Researcher: A lone proline sits between a histidine and a leucine in a loop of this site, with helices alongside. The target is an HMA domain-containing protein from Flavobacterium, possibly just one domain of it.

Its sequence is: MKQTNPQILVFKTDITELCSNCEVAKKLNTHPLINEWSIDTEDKDNILRIVTTNIVPQQIIQLVTESGHYCSEL

The starting antibody Fv is: VH: EVQLVESGGGLVQPGGSLRLSCAASGFNLRYNFIHWVRQAPGKGLEWVGWIFPAHDQTDYADSVKGRFTISADTSKNTAYLQMNSLRAEDTAVYYCARGPFPLEYWGQGTLVTVSS VL: DIQMTQSPSSLSASVGDRVTITCRASQDIRARLAWYQQKPGKAPKLLIYSADALKSGVPSRFSGSGSGTDFTLTISSLQPEDFATYYCQQYKSLRLTFGQGTKVEIK

Predicted complex (target, then binder):
């Protein structure tokens, strides 16, 4: 198993509402490699913050875009 | 559209080797966990292993560790399952699927038969 | 590894019946649980993820519940196309494990 120091990843999104039952929230809440996440919808860029071990930003971009939202790394 | 297509299944004798391919399209294999899952005839689903090409990481079920190797060629967007020292109990349909969570996309499967 | 015990292993039911399948994990997996439907000769099809979230395009008669170690898949009114084998699967660990399956047959 590779070293598992926590990482913080940050993304610009178009997610303007938090929803406990929405697809993005459900997927992030049960992702085995995501420790924590939050979205700052008061920021003009709707900043998604991910605390994670052992993934790459492109996984998050893929998860969010396949759920119907814009996502790019900051 | 996301697709996974397995190939390379066939008949092989015990102790033999076989390599399966999982051709991916509609996403970049490099940034995804690709799992191999098998199903013996009339039996349930059994996880075999995974690869995460971006970190060159793999893991294997204990039943296959040391005999099976998962690899990827990201330039061809294809994952591989190299099976060595095959046994009769390895007879199964082999699927590749995209994870880590949940296994949303599956290939059609390829049959491996290990028999004298 | 996390063991998944599924019950029953098979059942017979009629169209219109309410069907309940249970799955127990050997340790707390929170809500990291998926349900799959498989028909003969086909790959498994994802129905439910995150224990209770319906995948897009799956009929609303399917529902999932549970958290921790005990989980349930319910089909509220069984339809002819629902005769299949159903599997639960944990993904708390990347070392994935499946229940042994429940075959739902026509009575």
């Amino acid at each position: 198993m590779k070293q598992t120091n926590p990482q913080i990843l940050v993304f610009k999104t178009d997610i303007t509402e938090l929803c406990s039952n929405c697809e993005v929230a459900k997927k992030l809440n049960t992702h085995p490699l995501i420790n924590e996440w939050s979205i700052d919808t008061e920021d003009k860029d709707n900043i998604l913050r991910i605390v994670t071990t052992n993934i790459v930003p492109q996984q998050i971009i893929q998860l969010v875009t396949e759920s119907g939202h814009y996502c790019s790394e900051l | 559209e996301v697709q996974l297509v397995e190939s390379g299944g066939g008949l092989v004798q015990p102790g033999g080797s076989l390599r399966l391919s999982c051709a991916a399209s509609g996403f970049n294999l490099r940034y995804n966990f690709i799992h191999w899952v098998r199903q013996a005839p009339g039996k349930g689903l059994e996880w075999v292993g995974w690869i995460f090409p971006a970190h060159d990481q793999t893991d294997y079920a204990d039943s296959v560790k040391g005999r099976f190797t998962i690899s990827a060629d990201t330039s061809k967007n294809t994952a591989y399952l190299q099976m060595n020292s095959l046994r009769a109990e390895d007879t199964a349909v082999y699927y590749c699927a995209r994870g880590p969570f949940p296994l949303e996309y599956w290939g059609q499967g390829t049959l491996v038969t290990v028999s004298s | 590894d996390i063991q998944m015990t599924q019950s029953p292993s098979s059942l017979s039911a009629s169209v219109g019946d309410r069907v309940t399948i249970t799955c127990r994990a050997s340790q707390d997996i929170r809500a990291r649980l998926a349900w799959y439907q498989q028909k003969p000769g086909k790959a498994p099809k994802l129905l439910i993820y995150s224990a209770d979230a319906l995948k897009s395009g799956v009929p609303s008669r399917f529902s999932g519940s549970g958290s921790g170690t005990d989980f349930t898949l319910t089909i509220s009114s069984l339809q002819p196309e629902d005769f299949a084998t159903y599997y639960c699967q944990q993904y708390k660990s990347l070392r994935l494990t499946f229940g042994q399956g429940t075959k739902v047959e026509i009575k």

Modeller: That proline is the target's Pro32. Numbering runs sequentially along each chain, and antibody residues are marked heavy-chain or light-chain. All structures and binding effects here are computed estimates, untested by experiment.

Researcher: Say we make the light-chain replacements Tyr49Ser, Ala53Ile and Lys92Arg. The old residues meet the target's Lys27, Lys26 and, faintly, Pro32, respectively. Gain, loss or no real change?

Modeller: A large predicted loss, with no reliable pose. Removing the ring beside Lys27 may contribute. The starting design remains the current lead.

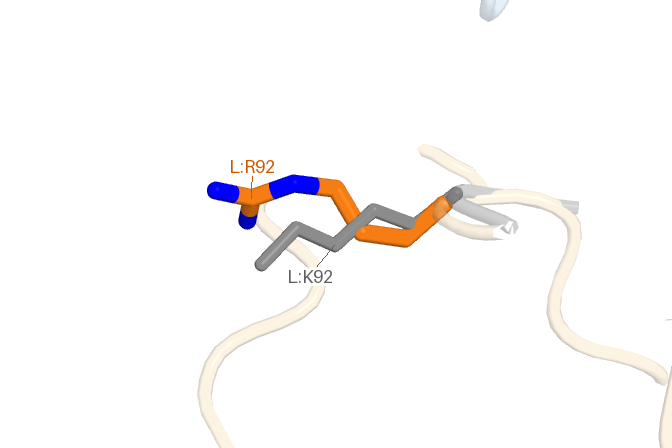
Light-chain Lys92Arg, overlaid on the earlier pose, has no target residue near enough to draw; close-ups show old side chains gray, new ones orange and target residues blue. The close-ups each come from a single predicted structure, whose polar contacts are dashed; the discussion ignores those that don't recur across predictions.

Researcher: Heavy-chain Tyr31 rests on the target's Val56 and Gln58, while light-chain Ser50 hydrogen-bonds to its Thr30 and Lys26 backbone. Will Tyr31Trp with Ser50Asp engage more strongly?

Modeller: No, far less strongly by prediction, and the placement is uncertain. Tryptophan may be too bulky, or aspartate may disrupt serine's bonds.

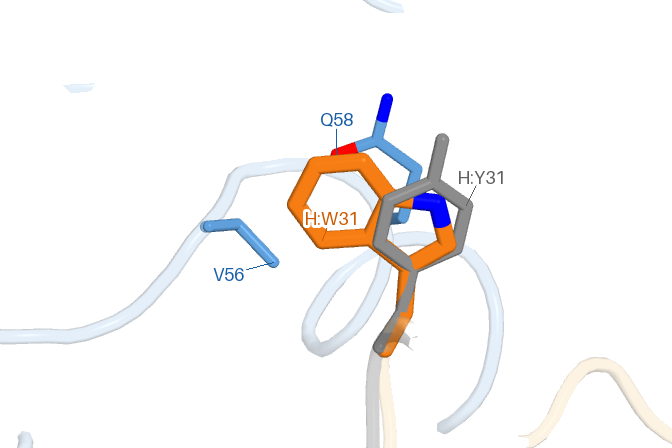
Heavy-chain Tyr31Trp is overlaid on the earlier pose beside target Val56 and Gln58.

Researcher: Heavy-chain His55 contacts the target's Asn54 and Val56, and heavy-chain Pro100 grazes its His31, Pro32 and Gln59. Light-chain Arg32 bonds to the target backbone at Thr30 and His31. Do His55Leu, Pro100Asp and Arg32His raise, lower or preserve binding?

Modeller: They raise predicted binding, giving a new lead. Heavy-chain Asp100 hydrogen-bonds to target His31 and Gln59. Heavy-chain Leu55 and light-chain His32 give up hydrogen bonds but stay against Asn54 and Val56, and Thr30, respectively. Leucine plausibly suits the nonpolar valine, though the credit cannot be divided.

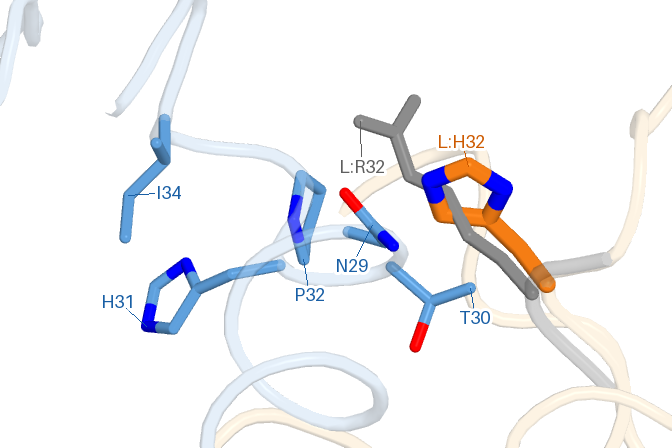
Light-chain Arg32His is shown with target Thr30, His31 and Pro32.

Researcher: Heavy-chain Tyr31 now lies on the target's Gln58, and light-chain Ser50 still bonds to its Lys26 and Thr30. Is Tyr31His with Ser50Tyr favourable?

Modeller: No, very unfavourable in the model, which finds no dependable arrangement. Tyrosine may crowd the helix that serine approaches closely.

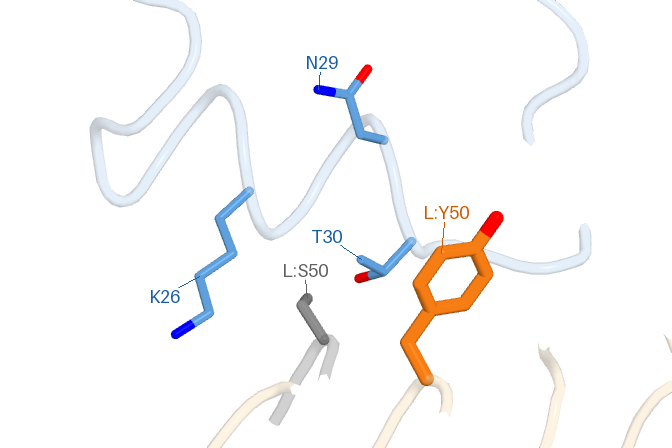
Light-chain Ser50Tyr is shown with target Lys26, Asn29 and Thr30.

Researcher: Heavy-chain Leu55 covers the target's Asn54 and Val56, and heavy-chain Asp100 bonds to its His31 and Gln59. Is the binder worse than the current lead after Leu55Ile and Asp100Phe?

Modeller: Yes, it is expected to bind far worse, and its position is unresolved. Isoleucine's earlier branching or phenylalanine's bulk could be responsible.

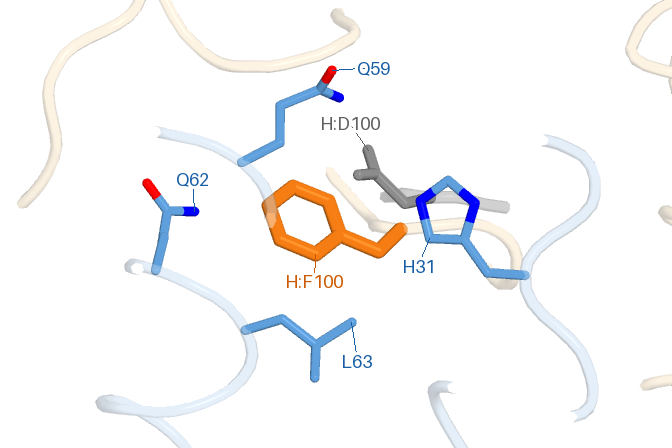
Heavy-chain Asp100Phe is shown with target His31, Gln59, Gln62 and Leu63.

Researcher: Say we introduce heavy-chain Tyr31Phe, where tyrosine touches the target's Gln58, and light-chain Leu96Ala, where leucine has no steady contact. Gain, loss or neither?

Modeller: A predicted gain, and both carry forward. The new ring stays on Gln58, suggesting the hydroxyl is dispensable, and the alanine makes no lasting contact. Heavy-chain Phe101 settles against target His31 while heavy-chain Asp100 loses its hydrogen bonds. These contacts do not clearly explain the gain.

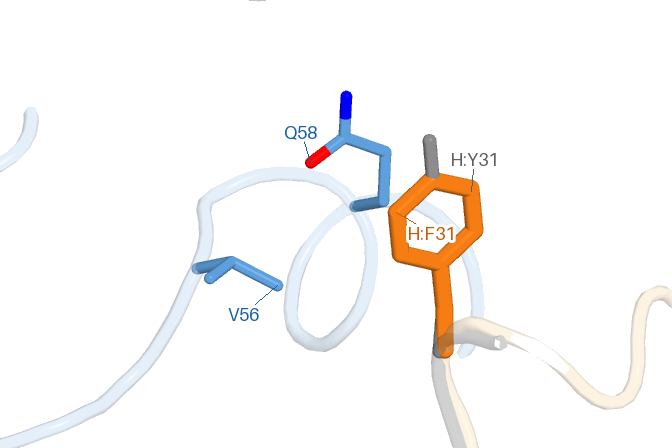
Heavy-chain Tyr31Phe is shown with target Val56 and Gln58.

Researcher: Heavy-chain Arg98 forms a salt bridge with the target's Glu66, while heavy-chain Glu104 now touches nothing consistently. Will Arg98Leu with Glu104Leu strengthen engagement?

Modeller: No, computed binding is far weaker. Neither leucine holds onto the target, and losing the charge pair is the likeliest cost.

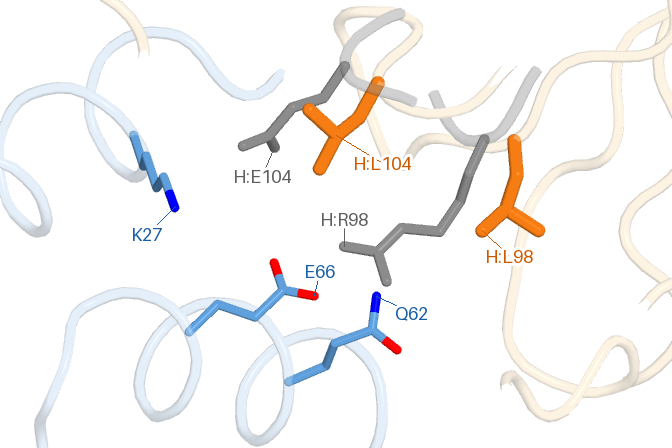
Heavy-chain Arg98Leu and Glu104Leu are shown with target Lys27, Gln62 and Glu66.

Researcher: Heavy-chain Phe33 contacts the target's Met1 and Leu33, heavy-chain Trp50 its Met1, and heavy-chain Asp100 brushes its His31 and Gln62. What do Phe33Ile, Trp50Tyr and Asp100Leu do to binding?

Modeller: They lower it, in the prediction. The new leucine reaches target Gln59 and Leu63, but the isoleucine only skims Leu33 and Gln59, and the tyrosine loses contact. Shrinking both aromatics probably leaves nonpolar surface uncovered.

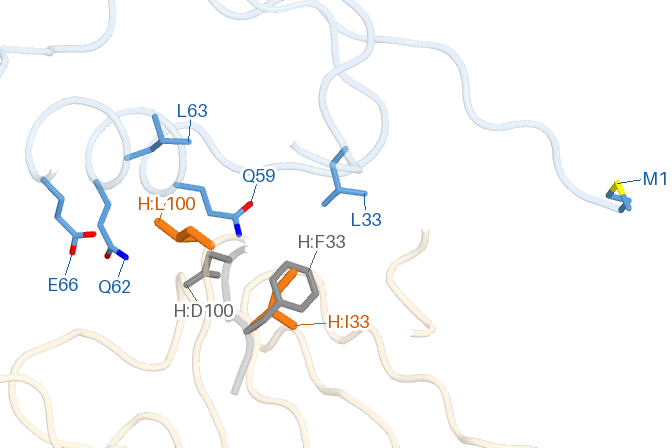
Heavy-chain Asp100Leu and Phe33Ile are shown with target Met1, Leu33, Gln59 and Leu63.

Researcher: Heavy-chain Phe33 sits on the target's Met1 and Leu33, and heavy-chain Ala54 has no stable contact. Is Phe33Tyr with Ala54Ser favourable?

Modeller: Yes, predicted to be favourable, so this becomes the current lead. Tyrosine keeps a ring on target Leu33, and serine just reaches Val56. Neither new hydroxyl shows a hydrogen bond to the target, so the reason is unclear.

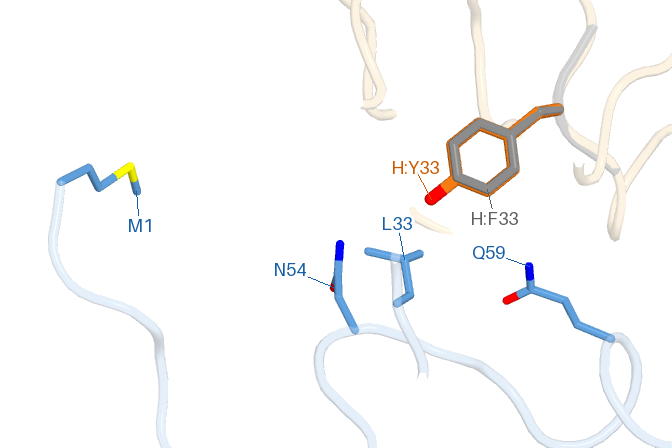
Heavy-chain Phe33Tyr is shown with target Met1, Leu33, Asn54 and Gln59.

Researcher: Heavy-chain Phe52 spans the target's Val56 and Gln59, and heavy-chain Leu55 also meets Val56. Do Phe52Leu and Leu55Tyr make a worse binder?

Modeller: Yes, worse as modelled. The tyrosine lies along target Asn54 to Val56 and bonds to the Ile55 backbone, and further hydrogen bonds appear elsewhere. But the new leucine misses Gln59, and that lost ring coverage may outweigh the additions.

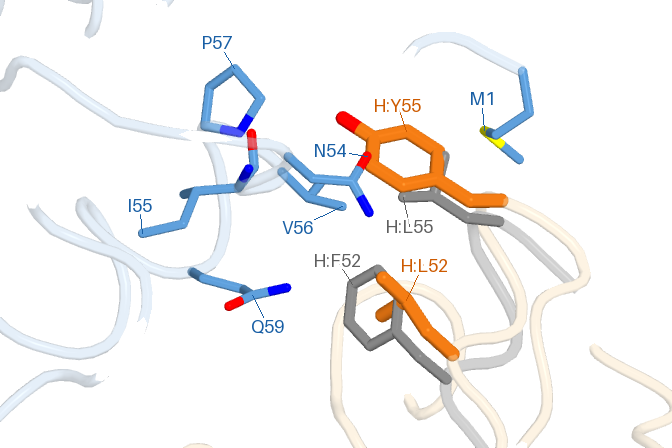
Heavy-chain Leu55Tyr and Phe52Leu are shown with target Asn54, Ile55, Val56 and Gln59.

Researcher: Say we combine heavy-chain Tyr33Ser with light-chain Asp52Trp and Ala53Asp. The tyrosine covers target Leu33, the aspartate pairs with target Lys26, and the alanine nestles against that lysine. Gain, loss or no change?

Modeller: A large computed loss, without a trustworthy pose. Removing both a ring and an existing salt bridge is a plausible cause.

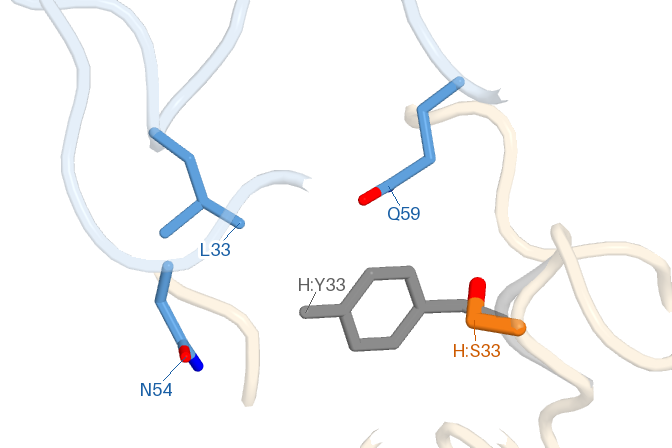
Heavy-chain Tyr33Ser is overlaid on the earlier pose beside target Leu33, Asn54 and Gln59.

Researcher: Heavy-chain Phe31 lies on the target's Val56 and Gln58. Heavy-chain Asp100 grazes its His31, Gln59 and Gln62, and heavy-chain Glu104 its Lys27. Will Phe31His, Asp100Tyr and Glu104Tyr bind more strongly?

Modeller: No, much less strongly by prediction, and the docking is uncertain. Histidine may be too polar for the valine, or the tyrosines too large.

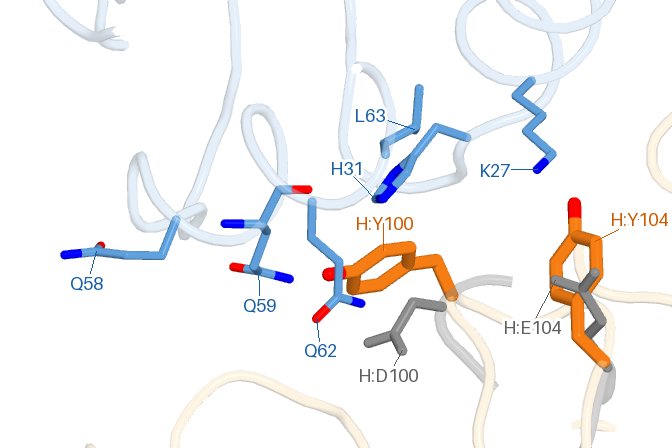
Heavy-chain Asp100Tyr and Glu104Tyr are overlaid on the earlier pose beside target Lys27, His31, Gln59 and Gln62.

Researcher: Heavy-chain Phe31 keeps those contacts, and light-chain Tyr91 both leans on and hydrogen-bonds to the target's Thr30. Do Phe31Glu and Tyr91Arg raise, lower or preserve binding?

Modeller: They lower predicted binding sharply, leaving no credible pose. Both put charges against uncharged target residues, probably shedding water without compensation.

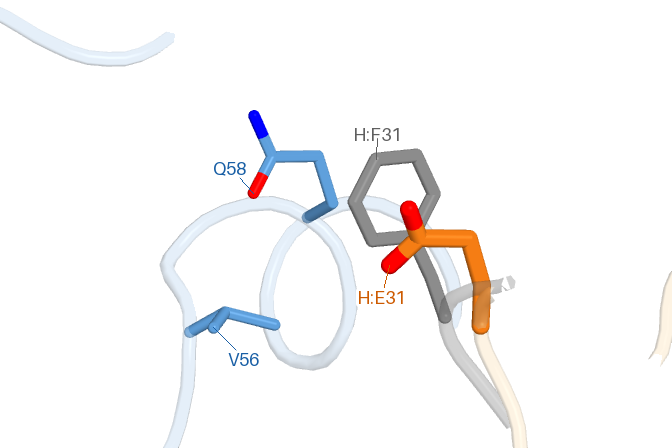
Heavy-chain Phe31Glu is shown with target Val56 and Gln58.

Researcher: Heavy-chain Tyr33 touches the target's Leu33, and light-chain His32 its Thr30. Is Tyr33Phe with His32Gln favourable?

Modeller: No, modelled as unfavourable. Phenylalanine regains target Met1 and glutamine bonds to the Thr30 backbone, but heavy-chain Gln57 loses its bond to target Asn54. This fits a preference for tyrosine without isolating it.

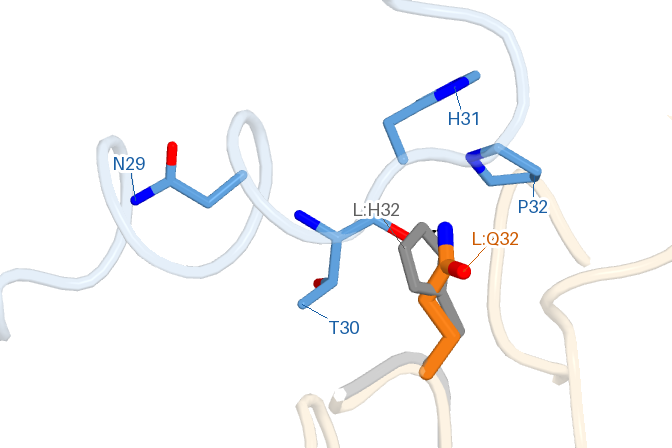
Light-chain His32Gln is shown with target Asn29, Thr30, His31 and Pro32.

Researcher: Light-chain Tyr49 rests against the target's Lys27, and heavy-chain Phe31 against its Val56 and Gln58. Is the binder worse after Tyr49Trp and Phe31Ile?

Modeller: Yes, predicted to be worse. Isoleucine trades target Val56 for Gln62. Tryptophan spreads across target Glu23, Lys26 and Lys27, while light-chain Ser50 loses its bonds to Lys26 and Thr30, perhaps displaced by the larger ring.

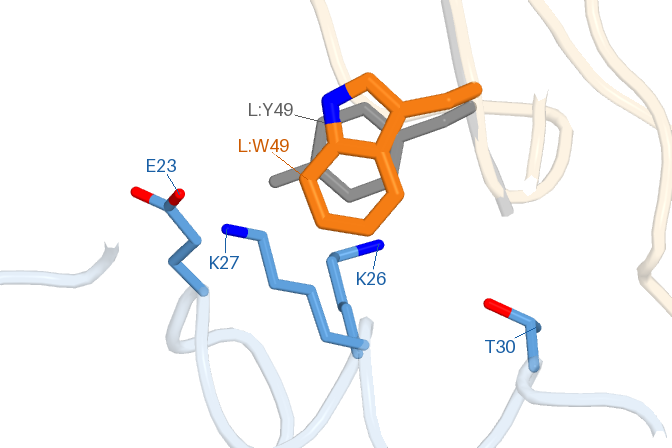
Light-chain Tyr49Trp is shown with target Glu23, Lys26, Lys27 and Thr30.

Researcher: Say we make heavy-chain Leu55Arg, Arg98His and Phe101Ser. The old residues meet the target's Val56, its Glu66, and its His31 and Pro32, respectively. Gain, loss or neither?

Modeller: A large expected loss, with the complex poorly defined. Two nonpolar contacts and a salt bridge are probably compromised together.

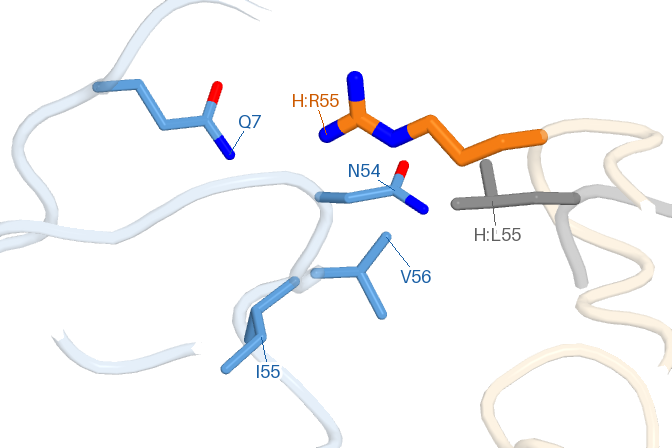
Heavy-chain Leu55Arg is shown with target Asn54, Ile55 and Val56.

Researcher: Heavy-chain Leu55 contacts the target's Val56, and light-chain Leu94 its Pro32 and Leu33. Will Leu55Val with Leu94Tyr engage more strongly?

Modeller: No, far less strongly as computed, and no convincing placement emerges. Valine may fall short, or tyrosine may crowd the loop.

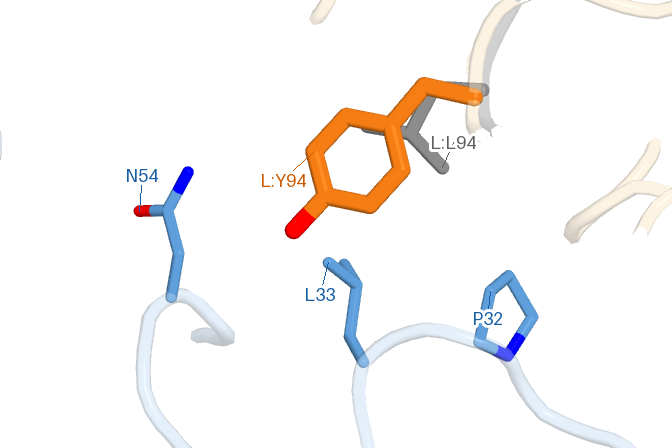
Light-chain Leu94Tyr is shown with target Pro32, Leu33 and Asn54.

Researcher: Which design comes out best?

Modeller: The lead from round nine, with a confidently modelled interface and far better predicted binding than the start. It carries heavy-chain Tyr31Phe, Phe33Tyr, Ala54Ser, His55Leu and Pro100Asp, plus light-chain Arg32His and Leu96Ala.

Its sequence is: VH: EVQLVESGGGLVQPGGSLRLSCAASGFNLRFNYIHWVRQAPGKGLEWVGWIFPSLDQTDYADSVKGRFTISADTSKNTAYLQMNSLRAEDTAVYYCARGDFPLEYWGQGTLVTVSS VL: DIQMTQSPSSLSASVGDRVTITCRASQDIRAHLAWYQQKPGKAPKLLIYSADALKSGVPSRFSGSGSGTDFTLTISSLQPEDFATYYCQQYKSLRATFGQGTKVEIK

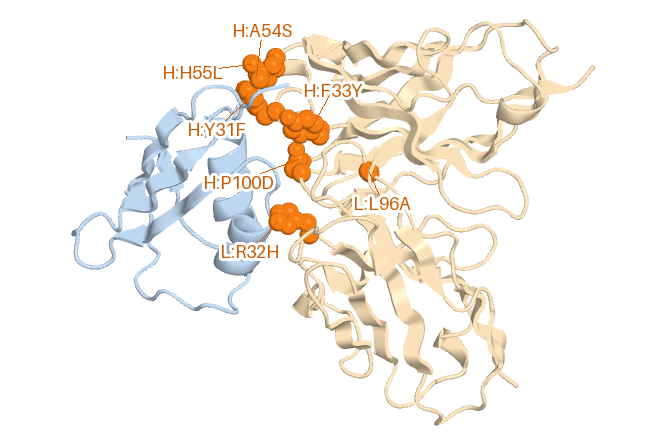
The final complex shows the target pale blue, the binder pale orange and side chains that differ from the start as orange spheres.

Researcher: What does this target want from a binder?

Modeller: The predictions favour nonpolar coverage of its loops: heavy-chain Phe31, Phe52 and Leu55 around target Val56, and heavy-chain Tyr33 and Phe101 with light-chain Leu94 over target His31 to Leu33. Along the helix, they favour light-chain Tyr49 on target Lys27, and light-chain His32, Tyr91 and a small, hydrogen-bonding Ser50 at target Thr30. They also favour keeping two charge pairs, heavy-chain Arg98 with target Glu66 and light-chain Asp52 with target Lys26.

Replacements always come in groups, so individual preferences are inferences. With that caution, the predictions argue against charges on the nonpolar patches, shrinking the contact rings, adding bulk at light-chain positions 49 and 50, and assuming that extra contacts mean stronger binding.